Researcher: The target is a DUF1795 domain-containing protein from unclassified Cyanobacteriota: MGPVSAPENWQVEPCVNDVLLCVEANGELMGTVERFSYPVSEVNLPEIPTPGAEREFLQAWVADHYGTIERDRTMADPNLTFTSEPPQDIAVGSLPGLRYGYTVTHPNGALFDRGIGYVATDGDQVYVFVTGVISGDPTGSFSDEAAVEAFAPHLDTIIQGLQL

The starting nanobody is: QVQLVESGGGLVQAGGSLRLSCAASGSLEKFRITGWYRQAPGKQRELVAAINVRGKINYADSVKGRFTLSRDNAKNTVYLQMNSLKPEDTAVYYCNVRNYLGYWGQGTQVTVSS

This is the structural model for those sequences.
Amino acid sequence: MGPVSAPENWQVEPCVNDVLLCVEANGELMGTVERFSYPVSEVNLPEIPTPGAEREFLQAWVADHYGTIERDRTMADPNLTFTSEPPQDIAVGSLPGLRYGYTVTHPNGALFDRGIGYVATDGDQVYVFVTGVISGDPTGSFSDEAAVEAFAPHLDTIIQGLQL
Amino acid sequence: QVQLVESGGGLVQAGGSLRLSCAASGSLEKFRITGWYRQAPGKQRELVAAINVRGKINYADSVKGRFTLSRDNAKNTVYLQMNSLKPEDTAVYYCNVRNYLGYWGQGTQVTVSS
Repeated sequence: MGPVSAPENWQVEPCVNDVLLCVEANGELMGTVERFSYPVSEVNLPEIPTPGAEREFLQAWVADHYGTIERDRTMADPNLTFTSEPPQDIAVGSLPGLRYGYTVTHPNGALFDRGIGYVATDGDQVYVFVTGVISGDPTGSFSDEAAVEAFAPHLDTIIQGLQL
Repeated sequence: QVQLVESGGGLVQAGGSLRLSCAASGSLEKFRITGWYRQAPGKQRELVAAINVRGKINYADSVKGRFTLSRDNAKNTVYLQMNSLKPEDTAVYYCNVRNYLGYWGQGTQVTVSS
């Protein structure tokens, strides 16, 4: 992937509170990033993020997270196909983290849903940022897959620059 | 996890009104979309009305001007005021909130008789 810069007219700010980030261009809502965090003690996984084992914990977290998303989507429509990408290393602010991604398609191959997420831990908290597009979303998520693709490199930059 | 409880459904004559309520077990401000869907027998579930984080409300064309969605964040409750009801509005109405996952209520039946 070549060099990436944010378009000058794009702004990212909290929507109402710290839970959602609004991505706007020229005064229009282009999309949202869901931001959440919770204590490691609330994670039901055998892996534990002790010093030196954070990456292994995050890999297990992503695998479990993919399963959760797949179940949610296929409960709504069992004919959907869930495809996940291997997670890739990326900084989330000052923390080593993982970027992950998935695609959900109809039987004919048409896009239902695409998501991009980021997860990191400081050993005490899990920090998660998730965005994406859902086909037919009426309310200001990214309008199609191309919009998500155009935004994704800017989101990587924003995530790397966070102060957690 | 959020729990959603719908109320206010029932039987009403055409031209009448109903007000649906959906009480959430937690803050609605966590969700990028809050709204109502409906499903008539033998049909696909369809959007009725939804509100985004900036307060923009989207209505299905079939209900514009007749239905009004409102949200009370202090009470963690979303409402659907349904006026000028028609037999084609007969359906089970579901409350929905969404972020990376979707959460649904069990639904409330609305039946509009001619």

Modeller: Every structure and binding outcome here is a computed prediction, not a measurement.

Researcher: Do the binder edits Asn52→Gln + Asn99→Gly + Leu101→Asp raise predicted binding?

Modeller: They don't; they lower it sharply. Originally, Asn52 hydrogen-bonds to the target's Thr139 backbone, Asn99 touches its Glu34, and Leu101 rests against its helix at Thr68, Ile69 and Asp72. The candidate cannot be placed reliably. Aspartate might repel target Asp72, but that edit isn't isolated.

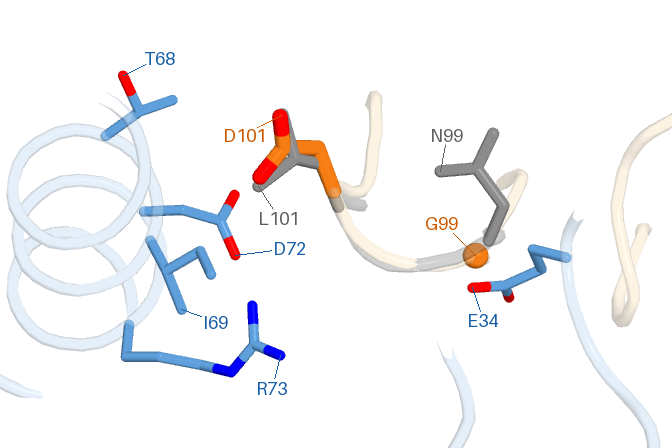
Leu101→Asp and Asn99→Gly are overlaid on the earlier pose, old side chains gray and new orange, with target Glu34, Ile69 and Asp72 blue. Dashes in these pictures mark polar contacts in a single prediction; the text follows the consensus of the predictions, so the two can differ.

Researcher: Is Arg32→Ile + Leu101→Thr a predicted improvement?

Modeller: No, a large regression, with no dependable pose. Isoleucine cannot replace Arg32's salt bridge to target Glu34, and threonine offers the helix less hydrophobic surface than leucine. Either could matter.

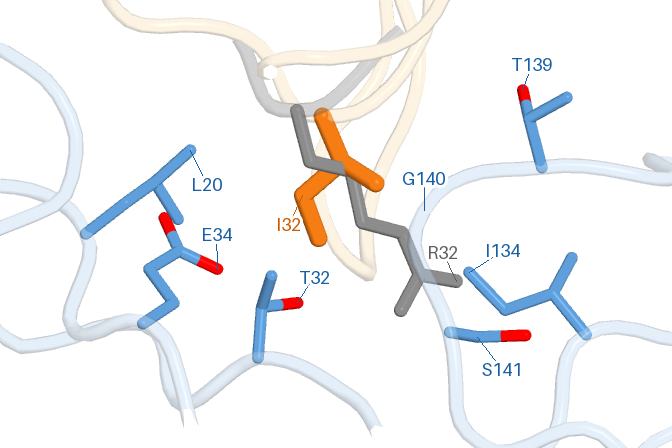
Arg32→Ile is shown with target Leu20, Glu34 and Ser141.

Researcher: Does Lys30→Asn + Asn99→Ser sacrifice binding strength?

Modeller: No, predicted strength improves, and this becomes the working design. Asn30 keeps lysine's contact with target Val19 and adds a hydrogen bond to neighbouring Asn17, while Ser99 only grazes target Glu34. The new bond plausibly helps, though the edits arrive together.

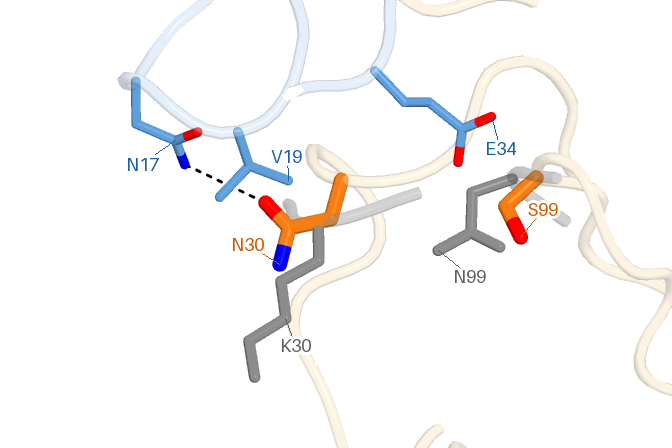
Lys30→Asn and Asn99→Ser appear with target Asn17, Val19 and Glu34.

Researcher: Say whether Glu29→Ser + Asn52→Phe raises binding.

Modeller: It doesn't; predicted binding falls steeply. Beforehand, Glu29 touches target Val16 and Asn52 bonds to the target's Thr139 backbone. A phenyl ring cannot make that bond and may crowd the loop, but the new pose is too uncertain to tell.

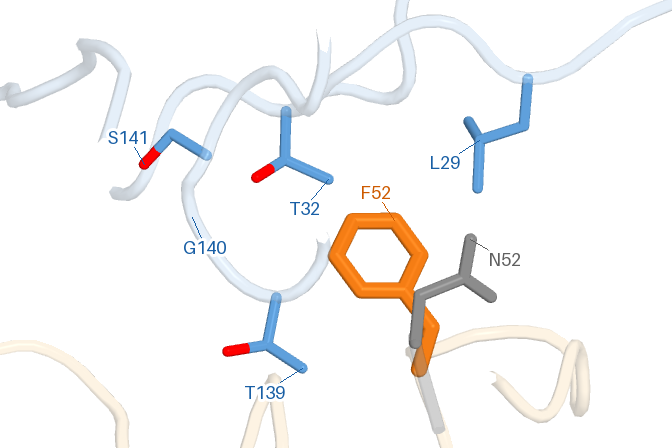
Asn52→Phe is shown with target Leu29, Thr139 and Gly140.

Researcher: Does Val53→Ala + Asn58→Gly represent an improvement?

Modeller: No, a large predicted regression. Val53 touches target Cys15 and Leu20, whereas alanine reaches only Cys15. Glycine retains little of Asn58's contact with target Pro138. Binder Tyr100 also loses target Phe36, His65 and Ile69, suggesting that trimming these side chains loosens the wider interface.

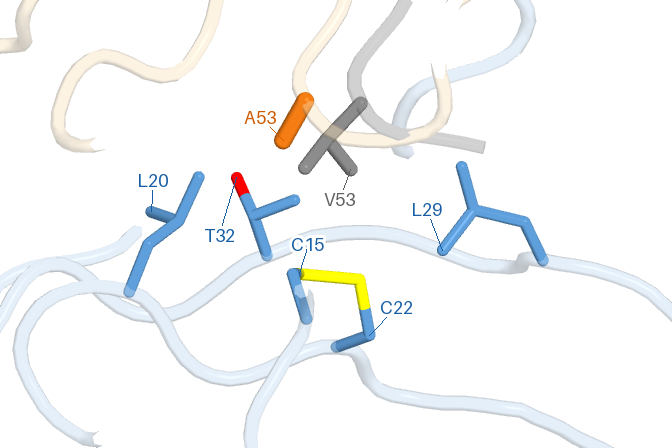
Val53→Ala appears with target Cys15, Leu20 and Cys22.

Researcher: Does Glu29→Ser + Ile33→Ala + Gly102→Ser cost binding strength?

Modeller: No, computed strength improves, and all three join the working design. Ser29 still touches target Val16, and Ser102 keeps the backbone hydrogen bond to target Asp72. Position 33 shifts its contact from target Asp137 to Thr139, while Asp137 gains a hydrogen bond from binder Tyr37 and a salt bridge from binder Arg98. The smaller alanine may make room for these, offsetting Asn52's lost backbone bond.

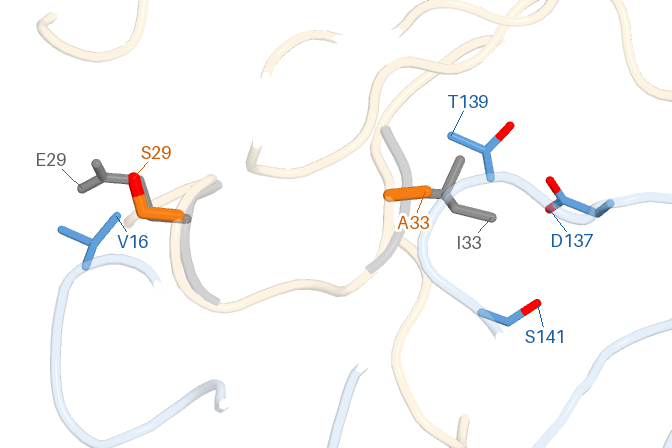
Ile33→Ala and Glu29→Ser are shown with target Val16, Asp137 and Thr139.

Researcher: Does Arg32→Trp + Arg98→Gly + Ser102→Gly raise binding?

Modeller: It doesn't; modelled binding drops greatly. Trp32 finds contacts along target residues 139–141, but the arginines' salt bridges to target Glu34 and Asp137 disappear, as does position 102's bond to Asp72. The added packing apparently cannot compensate.

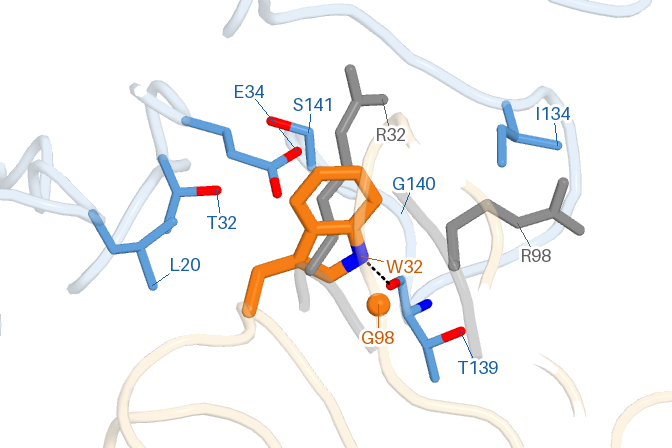
Arg32→Trp and Arg98→Gly appear with target Glu34, Ile134 and Thr139.

Researcher: Is Ser99→Tyr + Leu101→Phe an improvement?

Modeller: No, predicted binding is much worse. Position 99 trades a hydrogen bond to target Glu34 for contact with Phe36, and Phe101 loses leucine's steady hold on the helix. Between them, binder Tyr100 loses target His65 and Ile69. Two more rings may overfill this stretch.

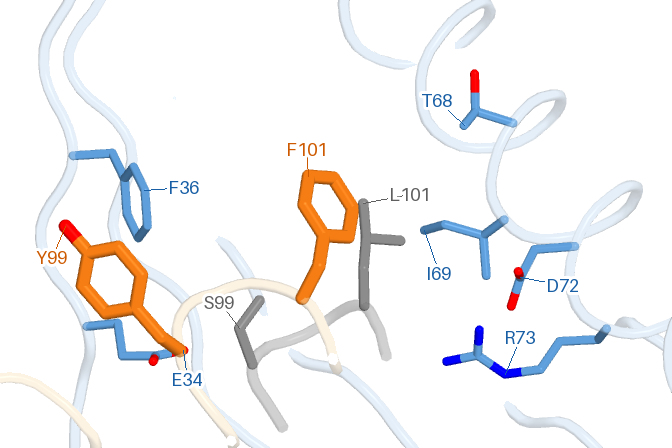
Leu101→Phe and Ser99→Tyr are shown with target Glu34, Phe36 and Ile69.

Researcher: Does Ile51→Glu + Tyr100→Phe sacrifice predicted strength?

Modeller: Yes, strength is lost. Ile51 only brushes target Thr139, and glutamate finds no lasting partner. Phe100 keeps most of tyrosine's contacts but loses target Ile69 and the backbone bond to Arg73. The hydroxyl may help seat the residue, or the charge at 51 may disturb the binder itself.

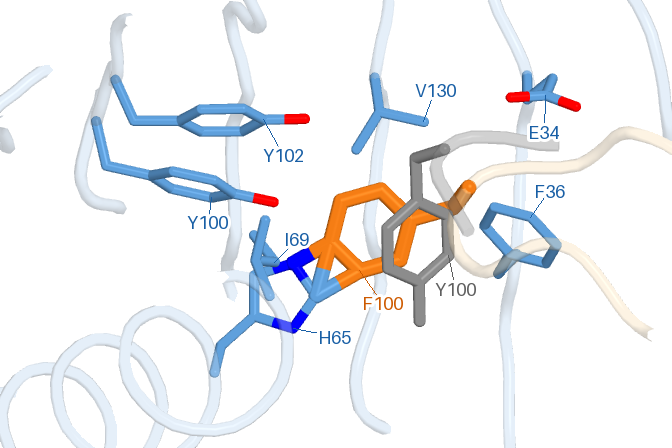
Binder Tyr100→Phe appears with target Phe36, His65, Ile69 and Val130.

Researcher: Say whether Arg32→Phe + Val53→Gln + Arg54→Ser raises binding.

Modeller: It doesn't; expected binding is far lower, and no reliable pose emerges. In the working design, Arg54 pairs with target Glu13 and Glu24 and bonds to the Cys15 backbone, while Arg32 pairs with target Glu34. Removing both charges probably suits this acidic surface poorly, and polar glutamine may fit badly where valine meets target Cys15 and Leu20.

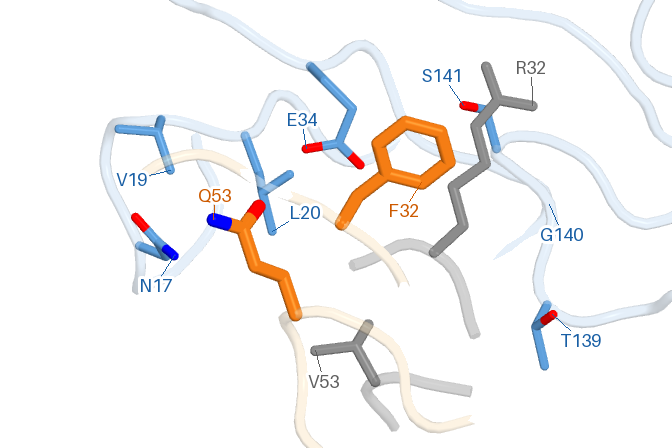
Arg32→Phe and Val53→Gln are shown with target Val19, Leu20 and Glu34.

Researcher: Does Ser29→Gly + Arg32→Thr + Ala33→His improve on the working design?

Modeller: No, it is a predicted regression. Gly29 scarcely reaches target Val16. Binder Thr32 exchanges the Glu34 salt bridge for hydrogen bonds to target Thr32 and Gly140. His33 bonds to target Asp137 and Thr139, but binder Tyr37 and Arg98 lose their bonds to Asp137, so histidine may displace better partners.

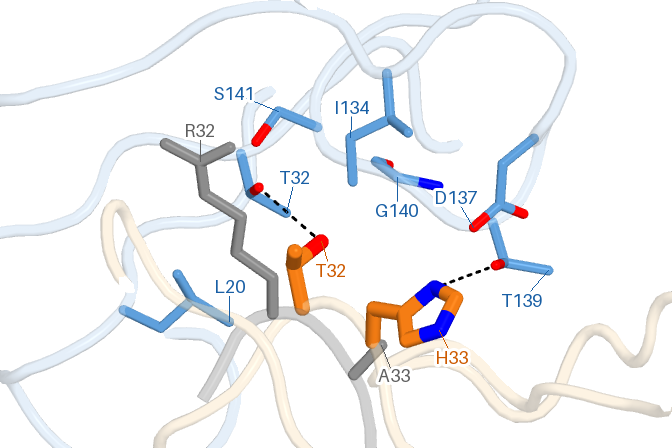
Arg32→Thr and Ala33→His appear with target Thr32, Asp137, Thr139 and Gly140.

Researcher: Does Ser29→Thr + Phe31→Trp + Tyr100→Met give up binding strength?

Modeller: Yes, modelled strength declines. Contacts at 29 and 31 are unchanged. Met100 keeps target Val130 and the backbone bond to Glu34 but loses Phe36, His65, Ile69 and Arg73. A flexible chain seems to fill this site less well than tyrosine's ring.

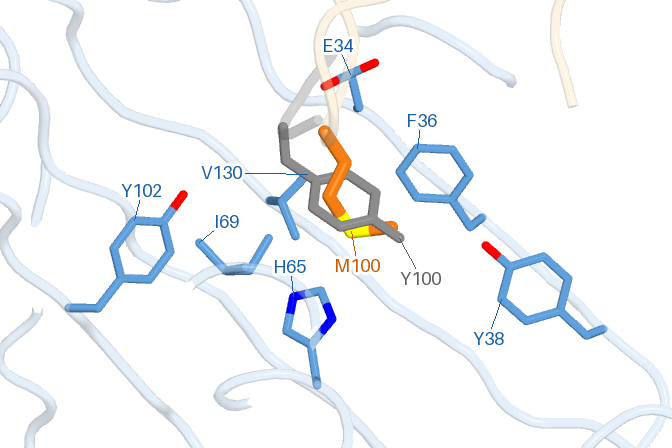
Tyr100→Met is shown with target Phe36, His65 and Val130.

Researcher: Does Phe31→Tyr + Arg32→Ser + Asn58→Val raise predicted binding?

Modeller: It does, and the working design takes all three. Ser32 gives up the Glu34 salt bridge but touches target Thr32 and bonds to the Thr139 backbone. Position 31 still just skims target Leu20, and Val58 loses asparagine's hydrogen bond to target Thr139. Elsewhere, binder Leu47 reaches Thr139 and Ser102 adds a bond to target Asp72. A closer overall fit may explain the gain, but no single edit can be credited.

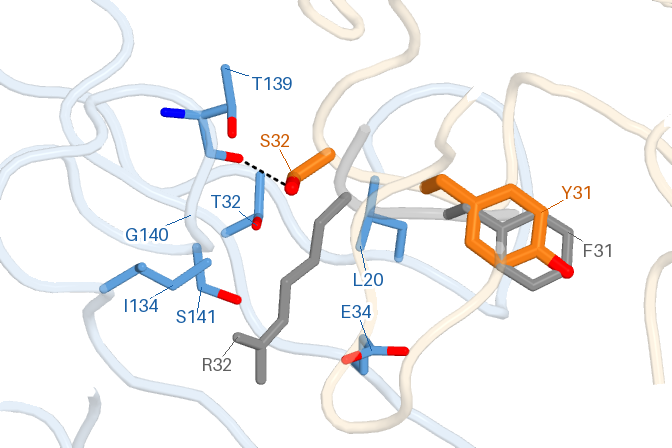
Arg32→Ser and Phe31→Tyr appear with target Leu20, Thr32, Glu34 and Thr139.

Researcher: Is Ser32→Arg + Ser102→Asp an improvement?

Modeller: No, a large computed regression. Arg32 recovers the salt bridge to target Glu34 but loses serine's contacts. Asp102 keeps the backbone bond to target Asp72, loses the second bond and brings two negative charges together. Since earlier working designs tolerate Arg32, repulsion is the likelier cause.

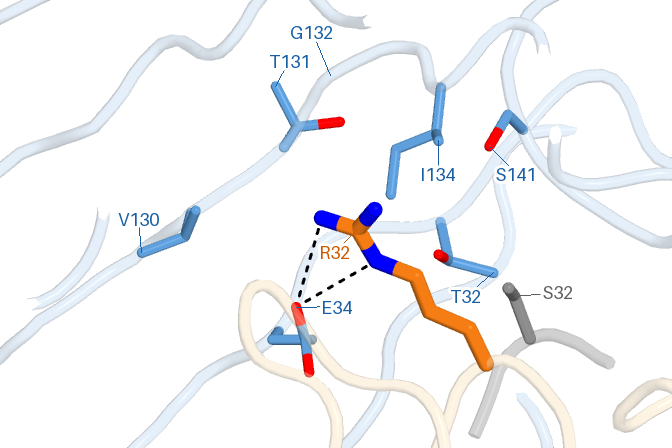
Ser32→Arg is shown with target Thr32, Glu34 and Ser141.

Researcher: Does Ser32→Ala + Asn52→Gln + Tyr100→Trp sacrifice strength?

Modeller: Yes, predicted strength falls heavily. Ala32 loses the bond to target Thr139, although Gln52 gains one to the Pro138 backbone. Trp100 leaves target Phe36, His65 and Ile69 for target Tyr102, Thr131, Gly132 and Ser141. Binder Leu101 loses helix contacts and Arg54 its bond to target Cys15, so the larger ring may shift the binder.

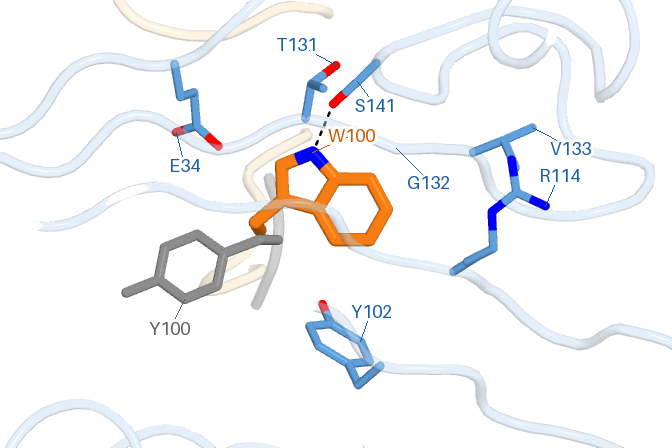
Tyr100→Trp appears with target Glu34, Tyr102, Gly132 and Ser141.

Researcher: Which design is best overall?

Modeller: The working design, predicted to bind far better than the start, with a confidently modelled interface. It carries Glu29→Ser + Lys30→Asn + Phe31→Tyr + Arg32→Ser + Ile33→Ala + Asn58→Val + Asn99→Ser + Gly102→Ser.

Its sequence is: QVQLVESGGGLVQAGGSLRLSCAASGSLSNYSATGWYRQAPGKQRELVAAINVRGKIVYADSVKGRFTLSRDNAKNTVYLQMNSLKPEDTAVYYCNVRSYLSYWGQGTQVTVSS

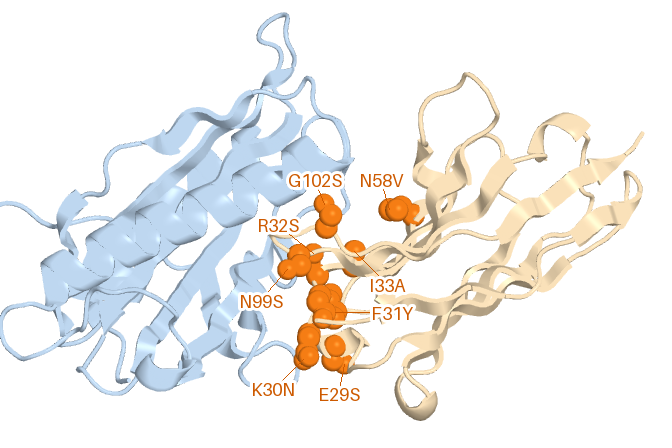
The final complex shows the target pale blue, the binder pale orange and side chains differing from the start as orange spheres.

Researcher: What does this target want from a binder?

Modeller: In CDR3, the predictions favor Tyr100 against target Phe36, His65, Ile69 and Val130, with Leu101 on the helix. Flanking serines at 99 and 102 hydrogen-bond to target Glu34 and Asp72. They also favor arginines facing acids: Arg54 at target Glu13 and Glu24, and Arg98, supported by binder Tyr37, at target Asp137.

Small residues at binder 32 and 33 appear to suit the target's Thr139 loop, with hydrophobic Leu47 alongside. Val53 covers target Cys15 and Leu20, and Asn30 gives target Asn17 a polar partner.

The predictions disfavor candidates that put acids near target Asp72, enlarge positions 99 and 101, replace Tyr100 or Asn52, or remove Arg54 or Arg98. Because every candidate combines edits, each of these preferences remains an inference.